Client: My target is an ASCH domain-containing protein from Sordariomycetes: MAPASASAPTRSLSDVLLSIKPHHLANVISREKNHEYRKYRLKDGVSRLWLYETCSGGGSSSITHIAIISSYTRHEPGSVPTEPAGIGNEVFNAGRKESKYGYPSLELYELVNPVTLNEMKT

My starting nanobody is: EVQLVESGGGLVQPGGSLRLSCTASGMISNVLAQGWYRQAPGNQRELAATIIGKRNTLYADSVKGRFTISRDKNTVYLQMNSLKPEDTAVYYCHLLSMGGNLEMDSYWGQGTQVTVSS

Predicted structure:
């Protein structure tokens, strides 16, 4: 007799959805932007950012990429390394962004088939 | 309540094949991904393969080319070919769904043991 399988949902400790405007996403894809900056602190353990490209500016309204970040590095202004240079890094370090936390984008995976909200429905 | 039922694990010699299956039952909404994680003794649980949305597949580098994930209705399959001792692990079926407010929820099976040994 196979053991009974019971599954209750647990909050994912490693994955979050983040919205991003098309031009910011383009900079991430080109690696000119190598950090994601947000006002809120992601909990320790979060390492996969599912990037939802918003519709403004002609975006796809879909999840297009997964960015891999450190599960514990949460930069505050002044702590983003000067090398490699990246869009927004100096402004963030100078305290001139509204964002309080910076997340290095260590790897970027493109979804060949972007995922829309309708596609996620069952 | 969601239930994930895995099957297909076992003992196999190096170079052999196994096919895992996982059937999801119950009400699940906003499903983003379904797939398989694995955990070897002393290691953290790691992604092996997952289907994202309807058609995207993502594989760990260590299994790419040897493992194939597929889905038929509410059952997800993992075909594991050219198995190596390093593939020995408990394989967990996983389903990732969208919660509210940027949060995501995980559903896990109880795991099925895969042992690759001569």
């Amino acid at each position: 007799m196979a053991p009974a399988s019971a599954s209750a949902p647990t909050r994912s400790l490693s994955d979050v959805l983040l919205s991003i405007k098309p031009h910011h996403l383009a900079n991430v894809i080109s690696r000119e932007k190598n950090h994601e900056y947000r006002k809120y602190r992601l909990k320790d353990g979060v390492s996969r950012l599912w990037l939802y490209e918003t519709c403004s500016g002609g975006g796809s309204s879909s999840i297009t990429h997964i960015a891999i970040i450190s599960s514990y590095t949460r930069h505050e202004p002044g702590s983003v390394p000067t090398e490699p240079a990246g869009i927004g890094n100096e402004v963030f370090n100078a305290g001139r962004k509204e964002s309080k936390y910076g997340y290095p984008s260590l790897e970027l995976y493109e979804l060949v088939n972007p995922v829309t909200l309708n596609e996620m429905k069952t | 309540e969601v239930q994930l039922v895995e099957s297909g694990g076992g003992l196999v010699q190096p170079g052999g094949s196994l096919r895992l299956s996982c059937t999801a039952s119950g009400m699940i909404s906003n499903v983003l991904a379904q797939g398989w994680y694995r955990q070897a003794p002393g290691n953290q649980r790691e992604l092996a393969a997952t289907i994202i949305g309807k058609r995207n597949t993502l594989y760990a580098d260590s299994v790419k080319g040897r493992f194939t994930i597929s889905r038929d209705k509410n059952t997800v399959y993992l075909q594991m070919n050219s198995l190596k001792p390093e593939d020995t692990a408990v394989y967990y079926c996983h389903l990732l769904s969208m919660g509210g407010n940027l949060e995501m929820d995980s559903y896990w099976g109880q795991g099925t043991q895969v042992t690759v040994s001569s």

Where does it sit?

Consultant: CDR1 and CDR3 cover a hydrophobic patch around target L17, W50 and M120. CDR2 lies against target L111 and N113, and CDR3 also follows the target's P9 to S12 loop. All structures and binding changes here are computed predictions, not observations.

Client: The starting design is our baseline. Take I to L at position 28, in CDR1, which grazes target T122. Which binds more tightly, mutant or baseline?

Consultant: Neither; they are predicted to be equivalent, so the baseline stays. The leucine's backbone hydrogen-bonds to T122, and the binder's N-terminus picks up target A4, A6 and S7, without evident benefit.

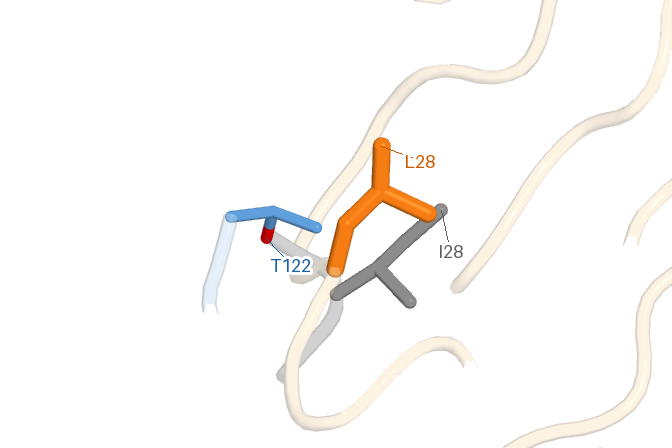
I to L at position 28 near target T122, with the old side chain gray, the new orange and target residues blue. In every panel, a dashed line is a polar contact in that particular model; the description keeps to bonds found in a majority of the models.

Client: Try N to R at position 56 with L to F at 96. The asparagine hydrogen-bonds to the backbone of target V112 and N113; the leucine touches target D15 and W50. Weaker or stronger?

Consultant: Much weaker, the predictions say, with no reliable pose. Both replacements are bulkier and may crowd the interface, but their effects can't be separated.

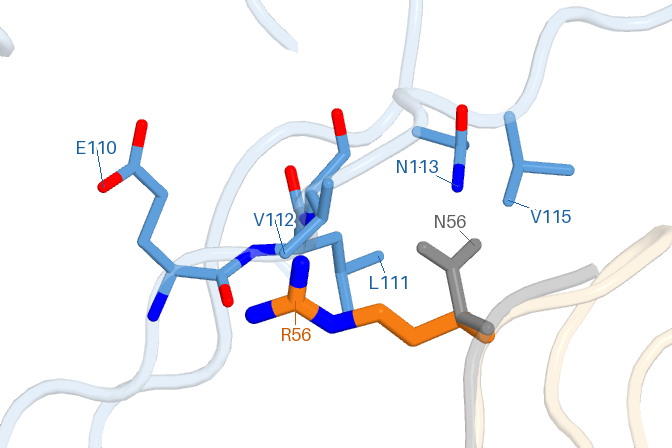
N to R at position 56, overlaid on the baseline pose near target L111, V112 and N113.

Client: Binder R55 hydrogen-bonds to target N113. Does R to N at position 55 make a poorer binder?

Consultant: No, an equivalent one, as modelled. The asparagine hardly reaches N113, and binder K54 lets go of target E119. New contacts with target S7 and A8 may compensate.

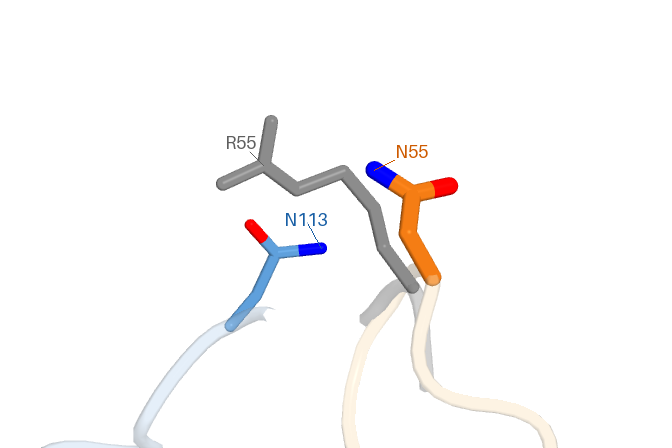
R to N at position 55, beside target N113.

Client: Consider I to E at position 52, which rests on target W50 and L111, plus L to P at 102, which meets target L17. Does mutant or baseline bind more tightly?

Consultant: The baseline, by a wide predicted margin. The mutant can't be placed with confidence. Burying a charge could be costly, and so could bending CDR3 with proline.

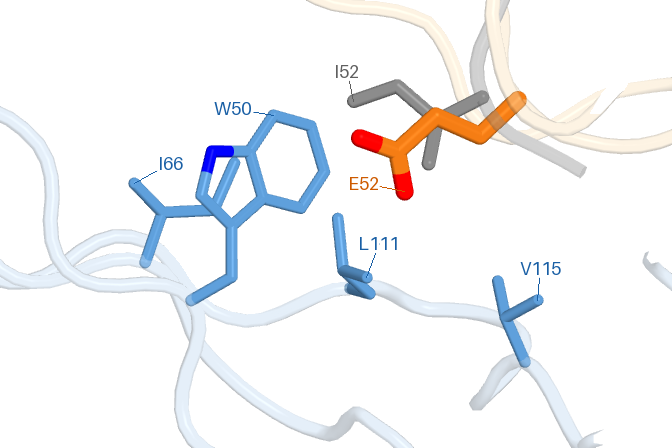
I to E at position 52, overlaid on the baseline pose near target W50, I66 and L111.

Client: Binder V31 shares a backbone hydrogen bond with target M120. Would V to I at position 31 weaken binding or strengthen it?

Consultant: Probably neither; computed binding is roughly equal. The bond persists, presumably because it doesn't involve the side chain.

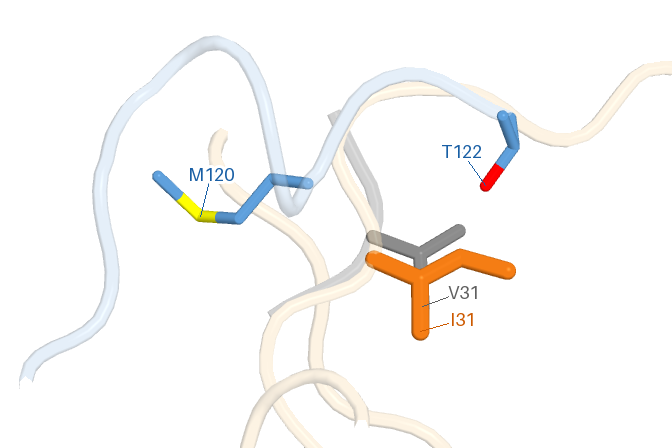
V to I at position 31, near target M120 and T122.

Client: Pair I to L at position 28, beside target T122, with L to Y at 32, nestled against target W50, I63 and M120. Is that a poorer binder?

Consultant: Yes, it is predicted to be poorer. Tyrosine keeps those partners, but binder M98 loses target L17 and M120, and binder K54 its bond to target E119. The mutation at 28 is neutral alone, so the larger, more polar tyrosine is the likely cause.

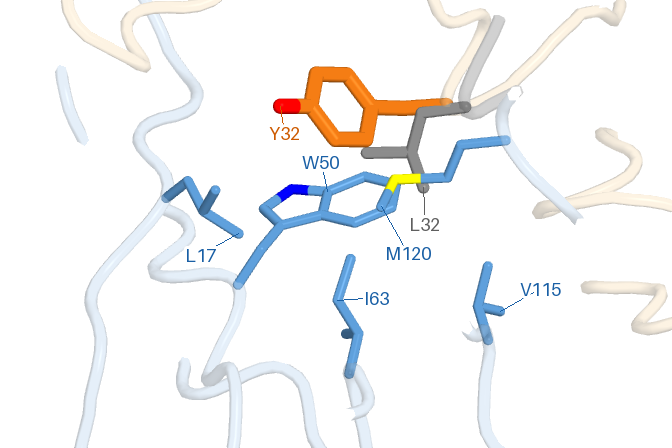
L to Y at position 32, among target W50, I63 and M120.

Client: Binder Y107 lies against target P9. With Y to F at position 107, which design binds more tightly?

Consultant: Neither, by prediction. Phenylalanine still covers P9, suggesting that the hydroxyl adds little.

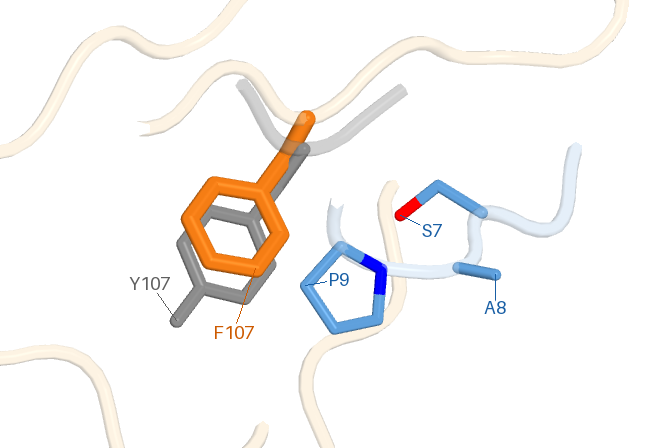
Y to F at position 107, near target S7, A8 and P9.

Client: Binder D105 touches target P9 and forms a salt bridge with target R11. Is D to L at position 105 weaker or stronger?

Consultant: Expect roughly equal binding. Leucine keeps P9 but gives up the bridge, and contacts from binder R55 and L102 lapse too. The bridge may be worth little, as is common where water competes.

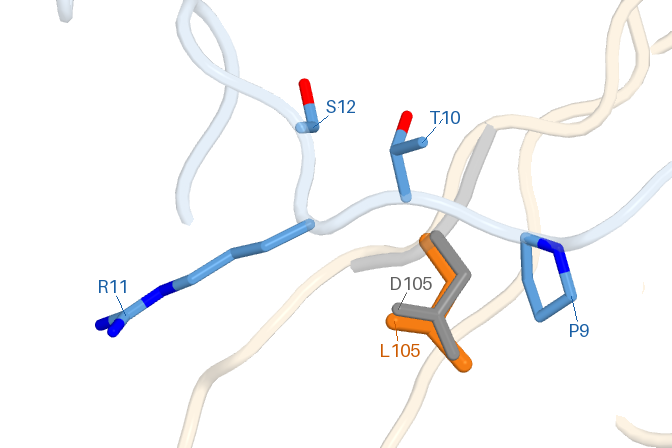
D to L at position 105, near target P9 and R11.

Client: Take K to R at position 54, which contacts target E119, with N to H at 56, which bonds to the target backbone at V112 and N113. A poorer binder?

Consultant: Yes, far poorer in the predictions, with no dependable pose. Both mutants replacing N56 fare badly, hinting that its small amide matters, though neither isolates it.

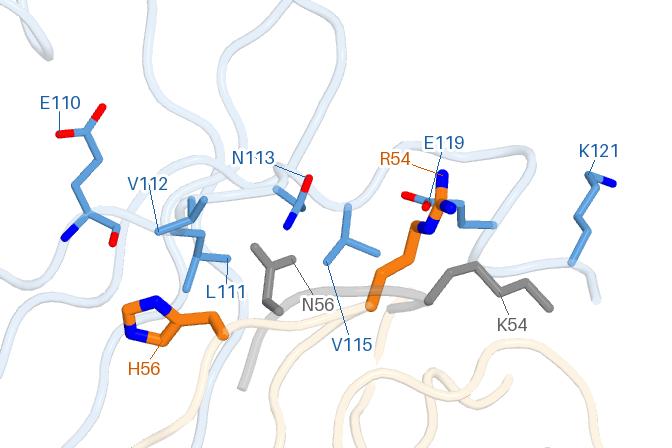
N to H at position 56 and K to R at 54, near target V112, N113 and E119.

Client: Binder N30 only brushes target M120, K121 and T122. Compare N to I at position 30 with the baseline: which holds tighter?

Consultant: The baseline is predicted to. Isoleucine settles against M120 and K121, but binder M98 and L102 lose target L17, and binder K54 its bond to target E119. Local packing seems to come at the wider interface's expense.

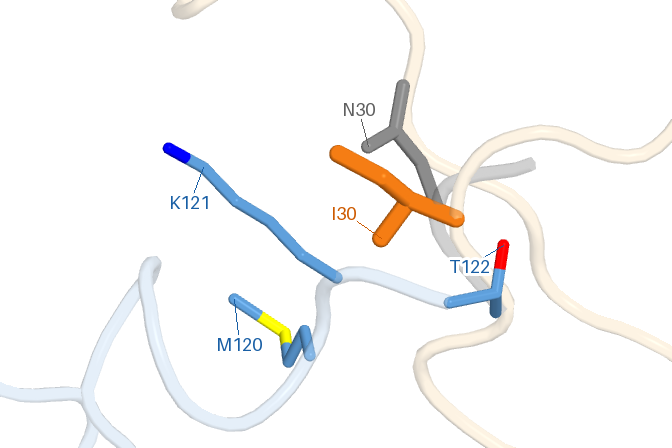
N to I at position 30, near target M120, K121 and T122.

Client: Binder S106 pairs backbone to backbone with target T10. Would S to D at position 106 bind more weakly or more strongly?

Consultant: Probably neither, as modelled. Aspartate keeps that pairing and hydrogen-bonds to target S12, but repulsion from nearby target D15 may cancel the gain.

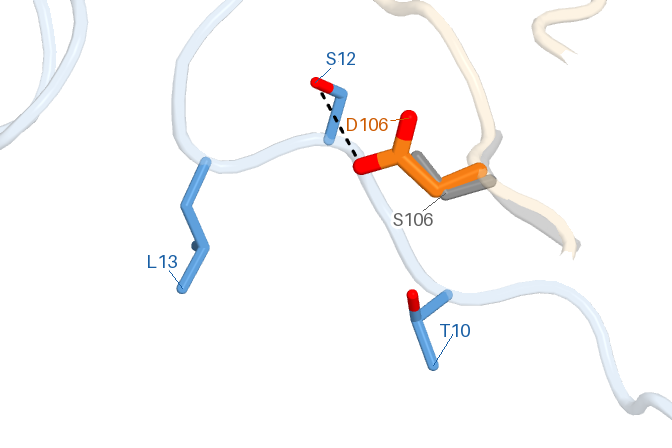
S to D at position 106, near target T10, S12 and L13.

Client: Binder M104 sits against target D15, L17 and W50, with backbone bonds to R11 and S12. Does M to L at position 104 give a poorer binder?

Consultant: No, a better one by prediction, and it becomes the baseline. Leucine drops the R11 bond, keeps the rest and adds target V16, while binder M98 gains target L117. Its branched, less flexible side chain probably fits this patch more snugly.

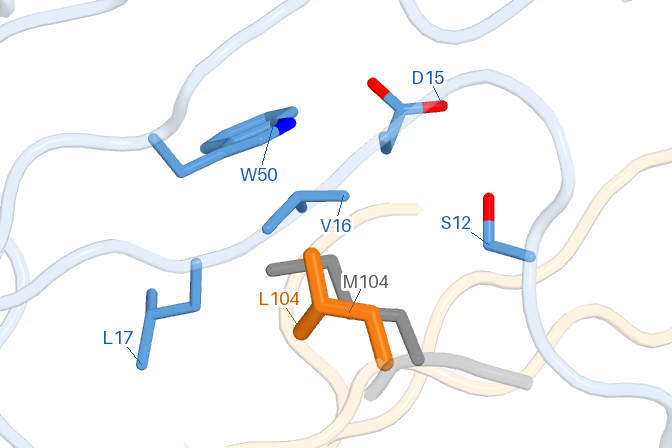
M to L at position 104, among target D15, V16, L17 and W50.

Client: Now S to L at position 97, which has no lasting target contact, with S to D at 106, backbone-paired with target T10. Which binds more tightly, this or the new baseline?

Consultant: The mutant is predicted to, so both mutations carry forward. The pose shifts: binder D106 hydrogen-bonds to the backbone of target S14 and D15, despite D15's like charge. The framework gains target S5 and P9, while binder E103 loses its bridge to target R11. L97 still makes no steady contact, but might reshape CDR3. Neither mutation can take sole credit.

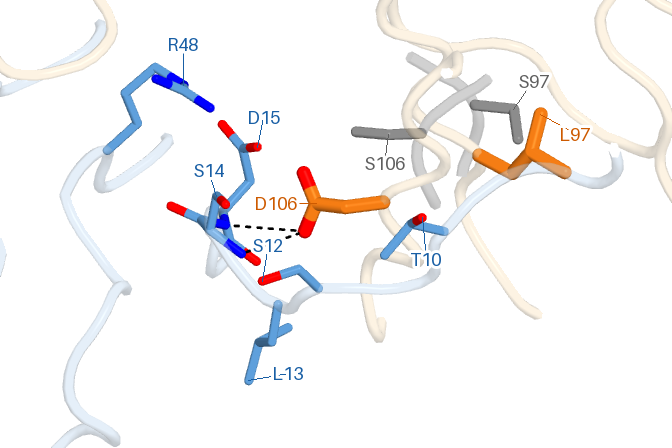
S to D at position 106 and S to L at 97, with target T10, L13, S14 and D15.

Client: Binder I52 leans on target W50 and L111. Would I to L at position 52 be weaker or stronger?

Consultant: Much weaker, according to the predictions. Leucine keeps both and adds target I66, and binder D106 gains a salt bridge with target R48. However, binder R55 loses its hydrogen bonds to target N113, and binder N30 leaves target M120. Altered branching may displace CDR2, but the contacts don't explain so large a drop.

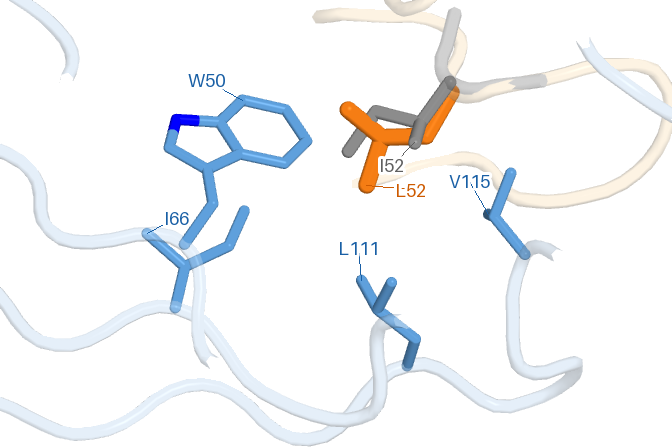
I to L at position 52, among target W50, I66 and L111.

Client: Try N to T at position 30 with M to I at 98; both old residues touch target M120. Is this mutant poorer?

Consultant: Yes, its computed binding is poorer. Both still touch M120, and threonine bonds to its backbone, but the pose moves. Binder L32 trades M120 for target V115, and framework contacts rearrange, which may account for the loss.

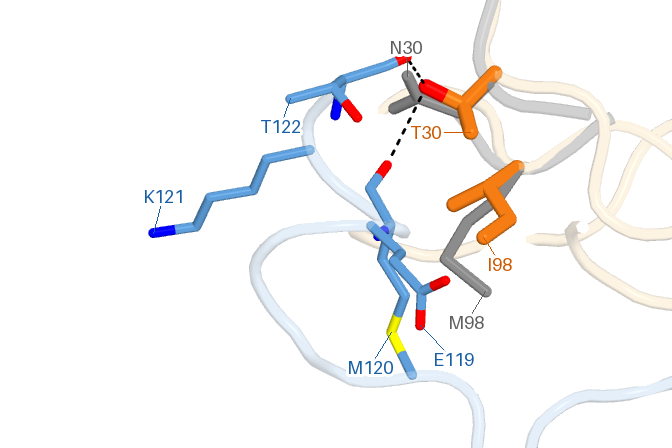
N to T at position 30 and M to I at 98, near target M120, with the old binder overlaid on the new pose.

Client: Combine K to R at position 54, against target E119, with L to W at 104, against target D15, V16, L17 and W50. Which is tighter, mutant or baseline?

Consultant: The predictions strongly favor the baseline, and give no trustworthy pose for the mutant. Tryptophan may be too big here, though R54 appears in both this and an earlier large loss.

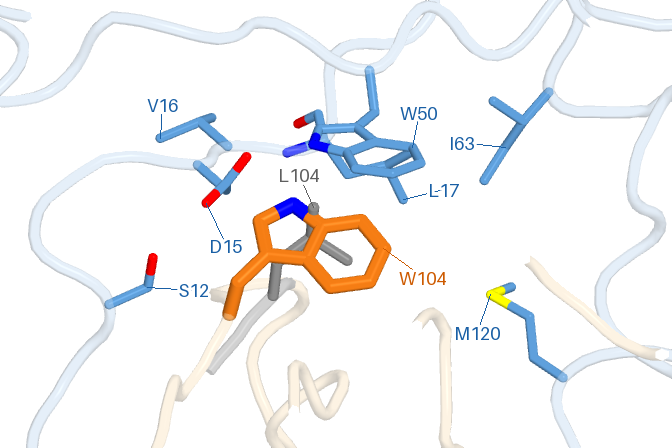
L to W at position 104, among target V16, L17 and W50.

Client: What about L to P at position 32, on target W50, I63 and M120, with D to G at 105, salt-bridged to target R11? Weaker or stronger?

Consultant: Expect much weaker binding. Proline retains only M120, glycine scarcely meets R11, and binder K54 loses target E119. Since leucine is tolerated at 105 in the starting design, I suspect the proline, although glycine could also loosen CDR3.

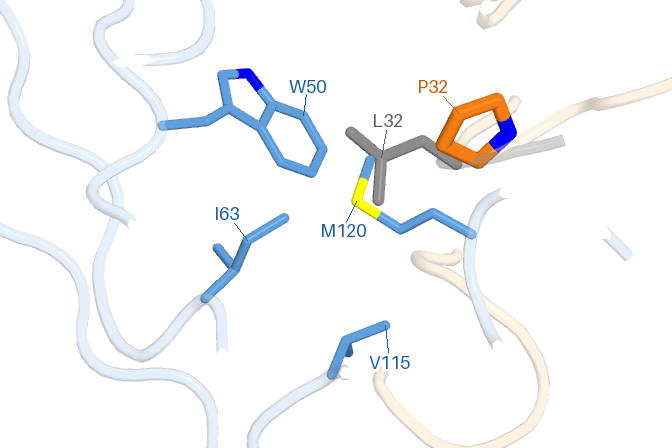
L to P at position 32, near target W50, I63 and M120.

Client: Take L to P at position 32, on that same patch, with H to F at 94, which hydrogen-bonds to target D15. A poorer binder?

Consultant: Yes, far poorer as modelled, with no convincing pose. Phenylalanine can't make that bond, and proline again may sacrifice packing; either could contribute.

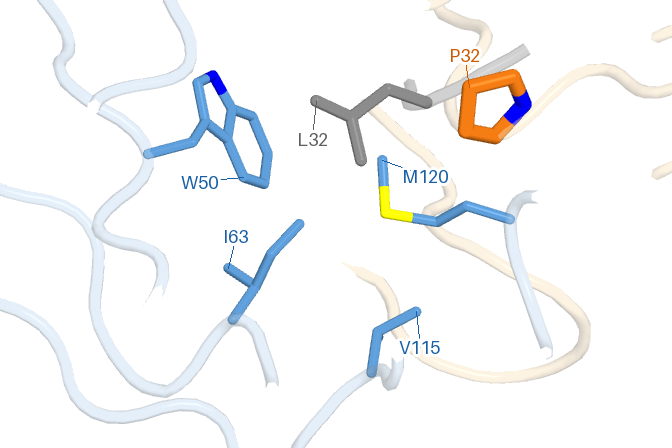
L to P at position 32, with target W50, I63, V115 and M120.

Client: Which design is best overall?

Consultant: The one carrying S to L at position 97, M to L at 104 and S to D at 106: EVQLVESGGGLVQPGGSLRLSCTASGMISNVLAQGWYRQAPGNQRELAATIIGKRNTLYADSVKGRFTISRDKNTVYLQMNSLKPEDTAVYYCHLLLMGGNLELDDYWGQGTQVTVSS

It is predicted to bind far better than the start, with moderate confidence in its interface.

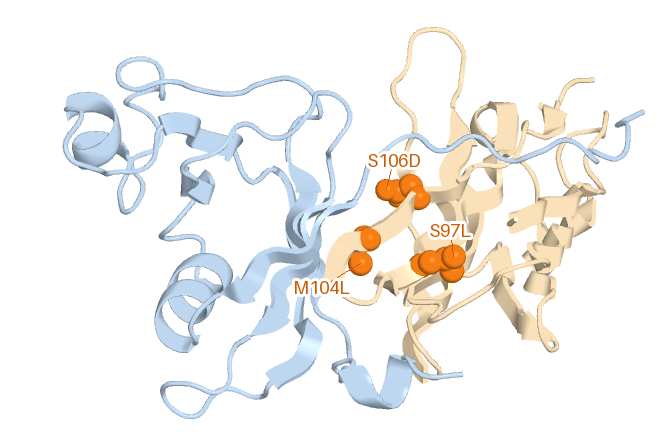
The final complex, with the target pale blue, the binder pale orange and the mutated side chains as orange spheres.

Client: So what does this target want?

Consultant: The predictions favor medium-sized aliphatic side chains around target W50: leucine at binder positions 32, 96 and 104, and specifically isoleucine at 52. Around that core, they favor short polar groups that reach the target's backbone, namely binder N56 and D106, the latter in combination with L97 and L104. Binder positions 28, 31, 55, 105 and 107 tolerate their single mutations without gain.

Avoid extra bulk or proline at 32, and isoleucine at 30. Charge at 52, aromatics at 94, 96 or 104, proline at 102 and replacements at 54 or 56 look risky, though they appear only in paired mutations. A new contact is a poor guide unless the rest of the interface holds.